# Design review: a minibinder against a Haloplanus universal stress protein

Target, the universal stress protein from Haloplanus: MPRTHLVVVNDGHNLHSALDYTCETFPDDTIVGLYVDTADDGPRSIRWDDSATPATDWIDGHREEARRHFDDAQAVADKYGVTLETVAAFGKLTDVIRQYCTQHSITTVIVGTADRDAFSSYVVADDVTRIANTAPVPVVVV

Starting binder: GLSDFVKDDILILLLYFRSLLRDTKEDEPVNGKVFAAFPDSGVAMEFTVKSKKDIEDLIEELEEVYEELEEEENQ

Backbone model:
């Protein structure tokens, strides 16, 4: 019976390295690519009845960003012939991962490290530490 | 269920699925999975839609929940 692995595909978490590793290591398993958005800088700060256009633009942008990350992940999975499912999520990254693993049969969480850009490395390192401390399954940092 | 979400989080879900519906063509299969674990609501739910009809049904349900939450606020 194939296992399922959860791969974080958010900006800053080297998506290609994480997916290459996962596809090489678990070629007969299923991958769930997870894109998480807190929505903190979106329509929560705009009253619903203020204007439809900014809220619509924000959600369209969110969906487009998720799609780009999912398309990149799908391209890697296709190269290896590995099954990919994609999930758009709303919430805090570590909470989403914990809750998703509680509700689904996830074997492993895979998260990429930051690119060499110092600008993003503190945020990604903090995410990795929090995921490792809170996830209810093994975490692989790639 | 849906009534466990706060009103603002229902609005985000409505925005998402209305945007998805606008981009979905008749009879086109849809791969729509959304996992909602908003901090303010304290609940986590997964939504899966596979067709335009699924999206329309979900939007209708979310609109009903939104209206109920509005009424509760106004007493």
């Amino acid at each position: 019976m194939p296992r399922t692995h959860l791969v974080v595909v958010n900006d800053g978490h080297n998506l290609h390295s994480a997916l290459d590793y996962t596809c090489e290591t678990f070629p007969d398993d299923t991958i769930v690519g997870l894109y998480v958005d807190t929505a903190d800088d979106g329509p929560r700060s705009i009253r619903w009845d203020d204007s439809a256009t900014p809220a619509t633009d924000w959600i369209d942008g969110h969906r487009e960003e998720a799609r780009r990350h999912f398309d990149d992940a799908q391209a890697v999975a296709d190269k290896y012939g590995v099954t990919l499912e994609t999930v758009a999520a709303f919430g805090k990254l570590t909470d989403v991962i914990r809750q998703y693993c509680t509700q689904h049969s996830i074997t492993t969480v895979i998260v990429g490290t930051a690119d060499r850009d110092a600008f993003s490395s503190y945020v990604v390192a903090d995410d990795v530490t929090r995921i490792a401390n809170t996830a209810p399954v093994p975490v692989v940092v790639v | 269920g849906l009534s466990d979400f706060v009103k603002d989080d229902i609005l985000i879900l409505l925005l998402y699925f209305r945007s998805l519906l606008r981009d979905t063509k008749e009879d086109e299969p849809v791969n729509g999975k959304v996992f909602a674990a908003f901090p303010d609501s304290g609940v986590a739910m997964e939504f899966t839609v596979k067709s335009k009809k699924d999206i329309e049904d979900l939007i209708e349900e979310l609109e009903e929940v939104y209206e109920e939450l509005e009424e509760e606020e106004n007493q």

Every structure and binding effect described here was predicted by computation, and none was measured.

## 1. Aspartate 23 to glutamate and glutamate 46 to tyrosine

Asp23, in the binder's first helix, formed a salt bridge with target Arg63, and Glu46, in its second strand, hydrogen-bonded to target His104. With both mutations, predicted binding went up, and this variant became the parent.

Glu23 reached both Arg63 and Arg67 of the target, while Tyr46 lay against target Val87, Tyr100 and His104. The longer acid and the added aromatic surface could each have helped, but their effects were not separated.

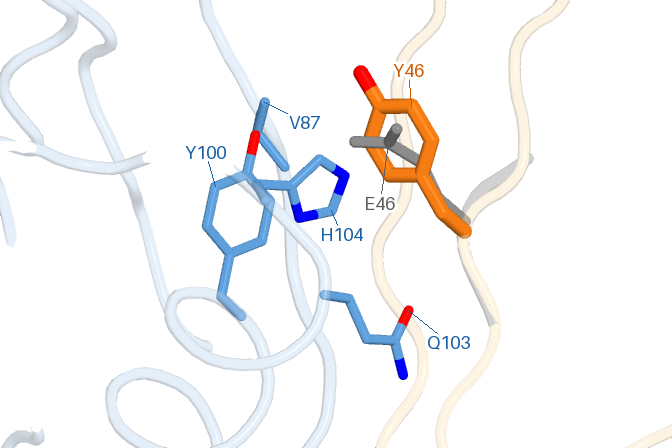
Glutamate 46 to tyrosine, with the old side chain gray, the new one orange and target Val87, Tyr100, Gln103 and His104 blue. In every panel, a dashed line is a polar contact in that particular model; only those that persist from model to model count as bonds in the text.

## 2. Lysine 33 to methionine and phenylalanine 35 to leucine

In the binder's first strand, Lys33 paired with target Glu85, and Phe35 nestled among target Ala89, Val96, Gln99, Tyr100, Gln103 and His104. The variant was predicted to engage the target far less strongly than the parent.

Met33 lost the salt bridge and a backbone hydrogen bond to target Ala88. Leu35 kept its backbone bonds but packed against only Val96 and Tyr100. Either loss could have been costly.

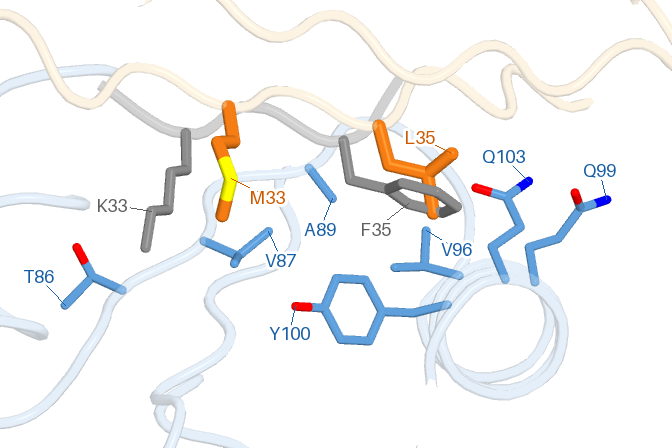
Lysine 33 to methionine and phenylalanine 35 to leucine, near target Val87, Val96 and Tyr100.

## 3. Glutamate 23 to aspartate and proline 39 to serine

Binder Glu23 bridged target Arg63 and Arg67, and the loop residue Pro39 rested on target Lys92. The mutations rendered the modelled binder less sticky.

Asp23 no longer reached Arg67, and Ser39 only grazed target Lys92 and Asp95. Both changes may have contributed.

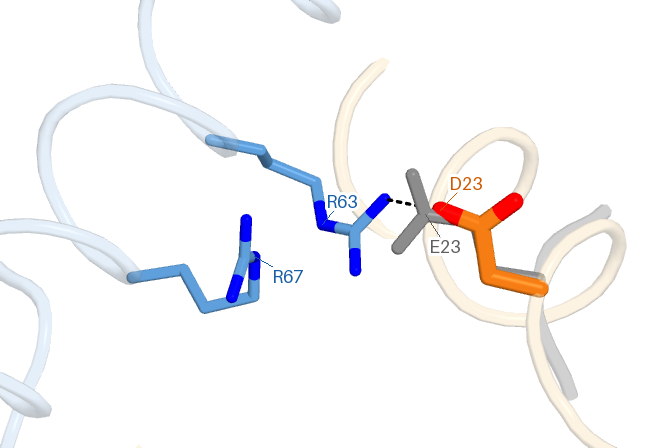
Glutamate 23 to aspartate, beside target Arg63 and Arg67.

## 4. Leucine 15 to phenylalanine

Leu15, in the binder's first helix, sat against target Ala55 and Ile59. Predicted binding went down sharply.

Phe15 kept Ile59 but traded Ala55 for target Trp48 and Ala52, and binder Ile12 lost target Trp58. The ring was probably too bulky to let the helix sit as before.

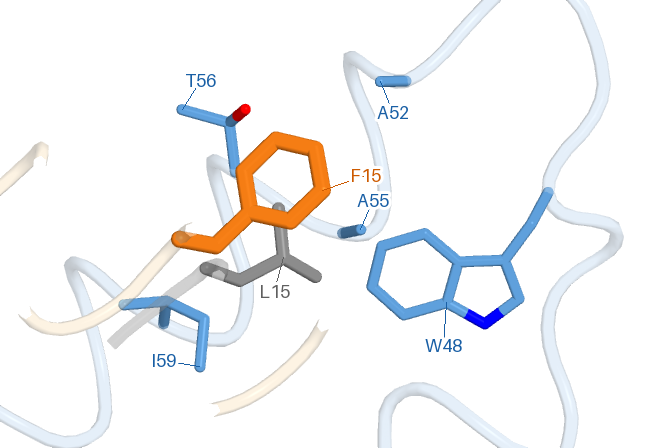
Leucine 15 to phenylalanine, among target Trp48, Ala52, Ala55 and Ile59.

## 5. Serine 19 to isoleucine

Binder Ser19, one helical turn further along, hydrogen-bonded to target Asp60 and Arg63. In the prediction, the variant engaged the target much more weakly than the parent.

No reliable bound arrangement emerged. Isoleucine has no hydroxyl and presumably crowded a small polar site.

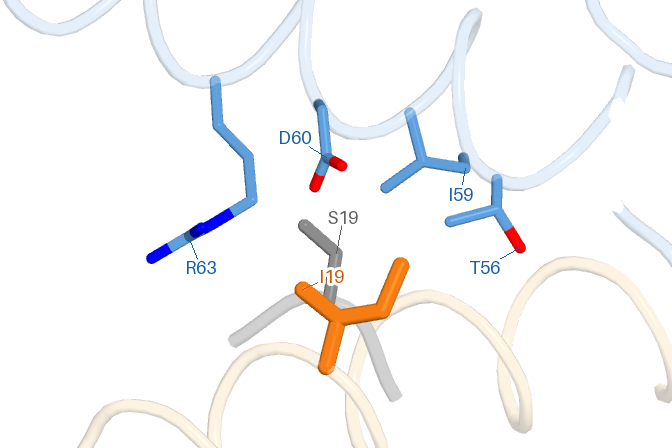
Serine 19 to isoleucine, near target Ile59, Asp60 and Arg63.

## 6. Serine 19 to lysine and phenylalanine 38 to leucine

Binder Ser19 linked target Asp60 and Arg63, while Phe38, in a binder loop, leaned on target Phe90. The pair left the binder far less sticky in the model.

The complex was too uncertain to assign contacts. Lysine may have crowded the site or repelled Arg63, but the lost aromatic ring could also have mattered.

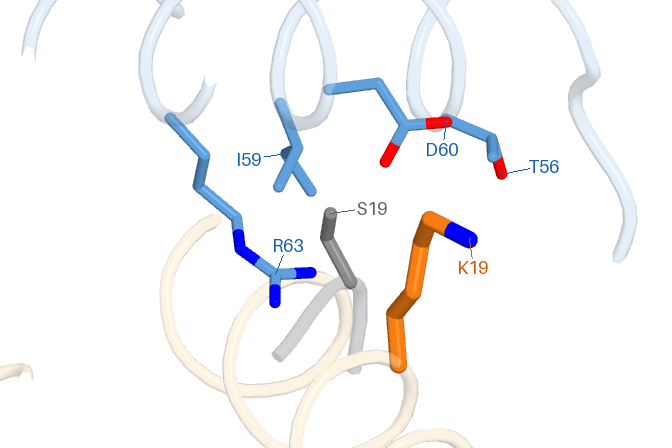
Serine 19 to lysine, near target Ile59, Asp60 and Arg63.

## 7. Alanine 37 to aspartate

Ala37, in the loop after the binder's first strand, shared a backbone hydrogen bond with target Phe90. Computed binding fell steeply.

That bond survived, but the new carboxylate lay near target Asp95, suggesting charge repulsion, perhaps compounded by extra bulk.

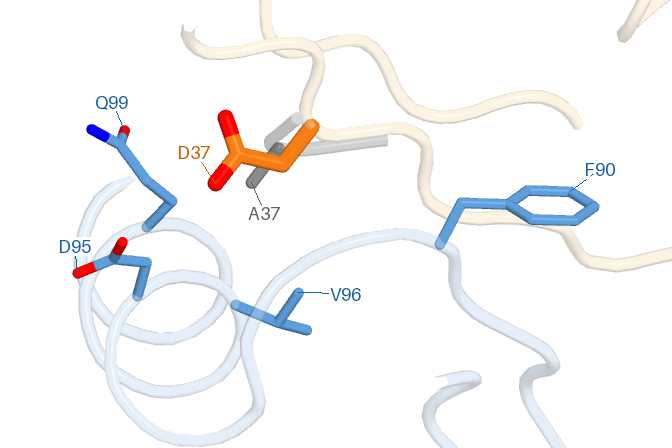
Alanine 37 to aspartate, near target Phe90 and Asp95.

## 8. Tyrosine 46 to tryptophan

Binder Tyr46 covered target Val87, Tyr100 and His104. The variant was predicted to hold the target far less strongly than the parent.

Trp46 kept the first two contacts and lost His104. The larger ring system apparently fitted this patch less well.

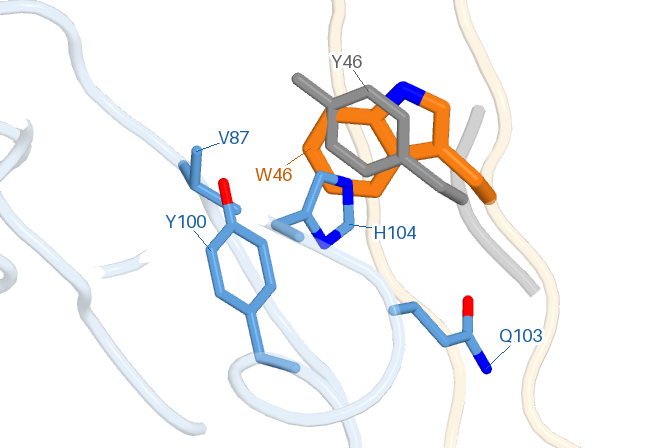
Tyrosine 46 to tryptophan, beside target Val87, Tyr100 and His104.

## 9. Alanine 37 to lysine

Binder Ala37 met target Phe90 backbone to backbone. Lysine made the modelled binder much less sticky.

Lys37 touched target Gln99 but formed no salt bridge with Asp95. Binder Phe35, Pro39 and Ala44 each lost a contact, so the longer side chain probably unsettled its neighbours.

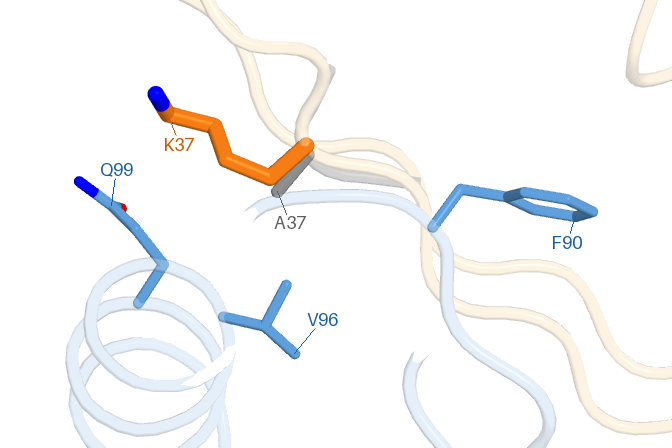
Alanine 37 to lysine, near target Phe90, Val96 and Gln99.

## 10. Leucine 13 to asparagine

Leu13, in the binder's first helix, only brushed target Phe90. Predicted binding dropped a long way.

The binder could not be placed with confidence. Leucine may have supported the binder's own hydrophobic core, a role that a polar amide fills poorly.

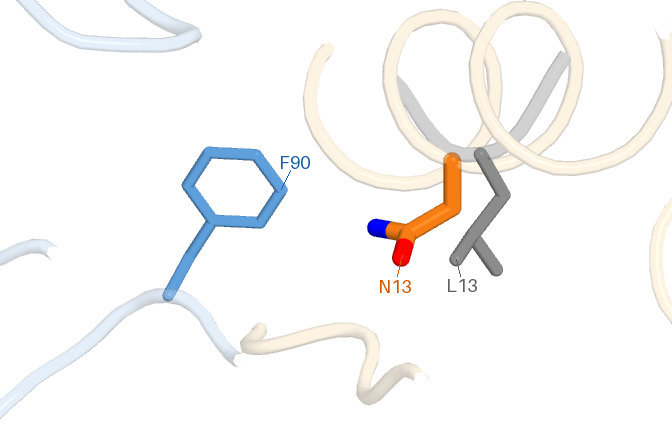
Leucine 13 to asparagine, beside target Phe90.

## 11. Glycine 32 to leucine

Gly32, in the loop before the binder's first strand, had no lasting target contact. The variant's computed grip was far weaker than the parent's.

Leu32 had none either, so direct contacts did not explain the result. The loop may have needed a backbone shape that glycine adopts most easily.

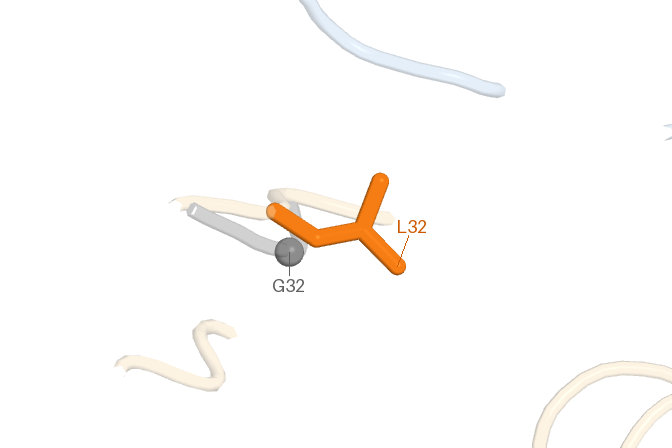
Glycine 32 to leucine, with no target residue close enough to draw.

## 12. Alanine 37 to valine

Binder Ala37 contributed just its backbone bond to target Phe90. Valine was predicted to render the binder far less sticky.

Val37 gained target Val96 and Gln99, but binder Phe35 lost target Ala89 and binder Pro39 lost target Lys92. Since valine is uncharged, size looked like the common problem at this position.

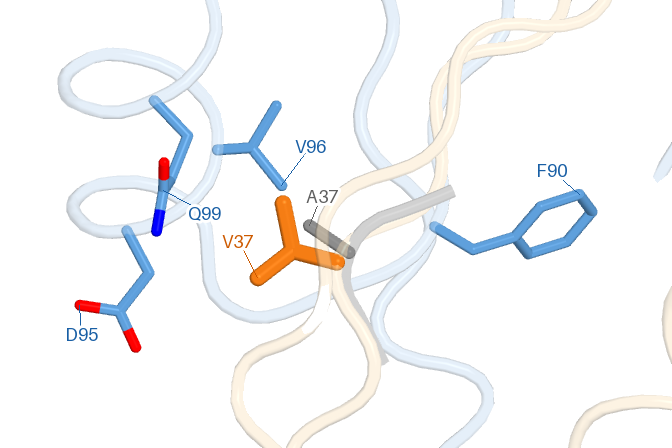
Alanine 37 to valine, near target Phe90, Val96 and Gln99.

## 13. Valine 34 to serine

Val34, in the binder's first strand, pressed against target Phe90. Modelled binding went down heavily.

Ser34 left that ring and only skimmed target Val87 and Ala88. A small polar side chain likely opened a gap in the hydrophobic cluster around Phe90.

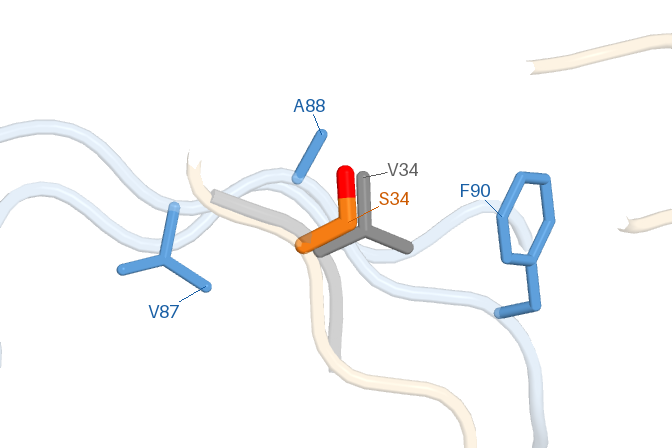
Valine 34 to serine, near target Val87, Ala88 and Phe90.

## 14. Aspartate 8 to glycine

Asp8, early in the binder's first helix, made marginal contact with target Arg44. The variant was predicted to engage the target more strongly than the parent, and replaced it.

Gly8 itself scarcely met the target, but binder Asp9 gained a salt bridge to Arg44, Leu11 packed against the same arginine, and Ile12 reached target Gly42. Removing the side chain may have let the helix settle against this target loop.

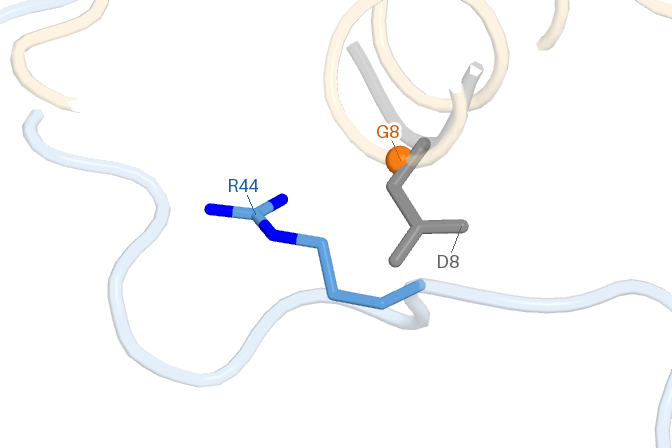
Aspartate 8 to glycine, beside target Arg44.

## 15. Alanine 37 to phenylalanine

In the new parent, Ala37 still bonded to the backbone of target Phe90. Phenylalanine left the binder less sticky in the prediction.

The ring lay on target Asp95 and Gln99, while binder Ala44 lost its backbone hydrogen bond to target Gln103. Added bulk again seemed to cost more than it gained.

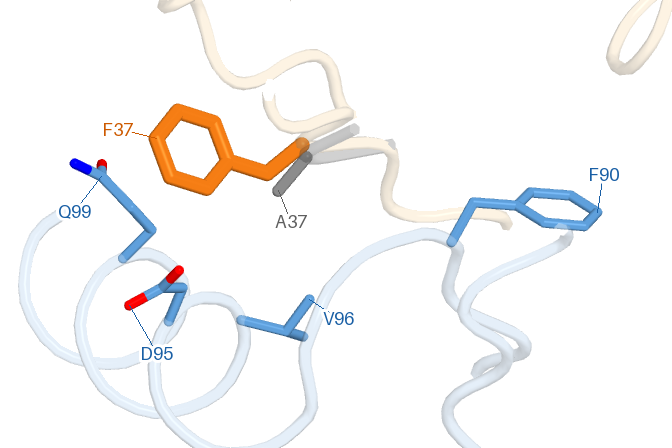
Alanine 37 to phenylalanine, near target Phe90, Asp95 and Gln99.

## 16. Glutamate 23 to aspartate and alanine 37 to phenylalanine

Binder Glu23 paired with target Arg63 and Arg67, though close to the like charge of Asp60, and binder Ala37 bonded to target Phe90. Predicted binding fell far below the parent's.

Asp23 lost Arg67, Phe37 again met target Asp95 and Gln99, and binder Ala44 lost Gln99 and Gln103. The drop exceeded that for phenylalanine alone, suggesting that glutamate's reach mattered.

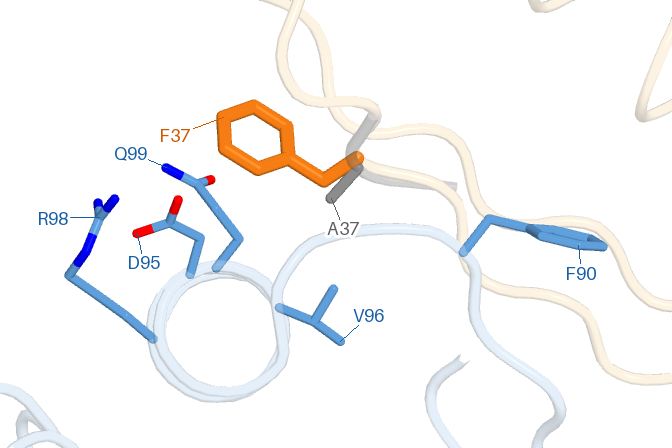
Alanine 37 to phenylalanine, near target Asp95, Arg98 and Gln99.

## 17. Alanine 37 to phenylalanine and leucine 58 to valine

Binder Ala37 held the backbone of target Phe90, whereas Leu58, in the binder's second helix, made no persistent target contact. The modelled variant engaged the target less strongly than the parent.

Val58 stayed out of the interface, Phe37 rested on target Asp95 and Gln99, and binder Ala44 lost its contacts. The result resembled phenylalanine alone, so valine probably changed little.

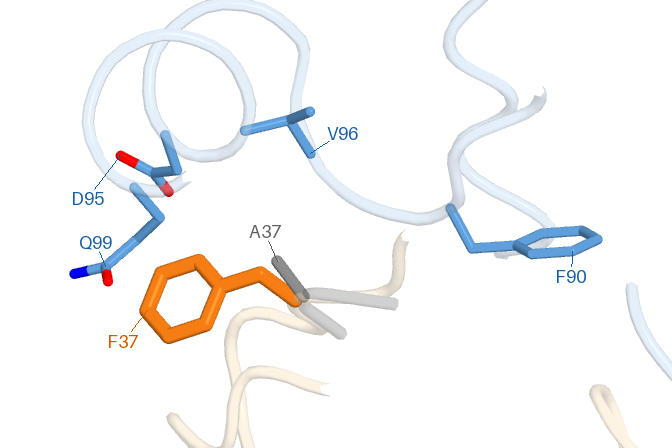
Alanine 37 to phenylalanine, beside target Phe90, Asp95, Val96 and Gln99.

## The best design and what the target wanted

Variant 14 had the best predicted binding, carrying aspartate 8 to glycine, aspartate 23 to glutamate and glutamate 46 to tyrosine. Its interface was modelled with confidence.

Final binder: GLSDFVKGDILILLLYFRSLLRETKEDEPVNGKVFAAFPDSGVAMYFTVKSKKDIEDLIEELEEVYEELEEEENQ

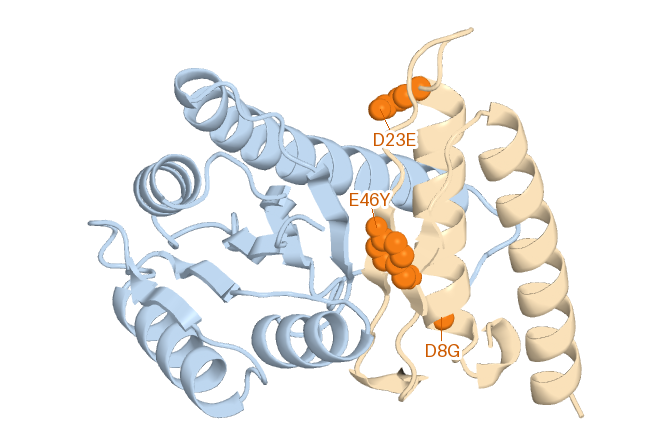
The final complex, with the target pale blue, the binder pale orange and side chains that differ from the start as orange spheres.

The predictions favored a binder strand paired with the backbone of target Ala88 and Phe90, with binder Ile12, Leu13, Tyr16, Val34 and Phe38 gathered around Phe90. Binder Phe35 and Tyr46 supplied single aromatic rings for the patch around target Tyr100 and His104, and Leu15 suited target Ala55 and Ile59.

Among polar contacts, they favored a small hydroxyl at binder position 19 for target Asp60 and Arg63, and an acid at 23 long enough to reach target Arg67. The best design also paired its Lys33 with target Glu85 and its Asp9 with target Arg44.

They also favored keeping binder positions 8, 32 and 37 small. Predicted binding suffered with larger rings at 15 or 46, polar replacements at 13 or 34, and every residue tried in place of Ala37, even those that added target contacts.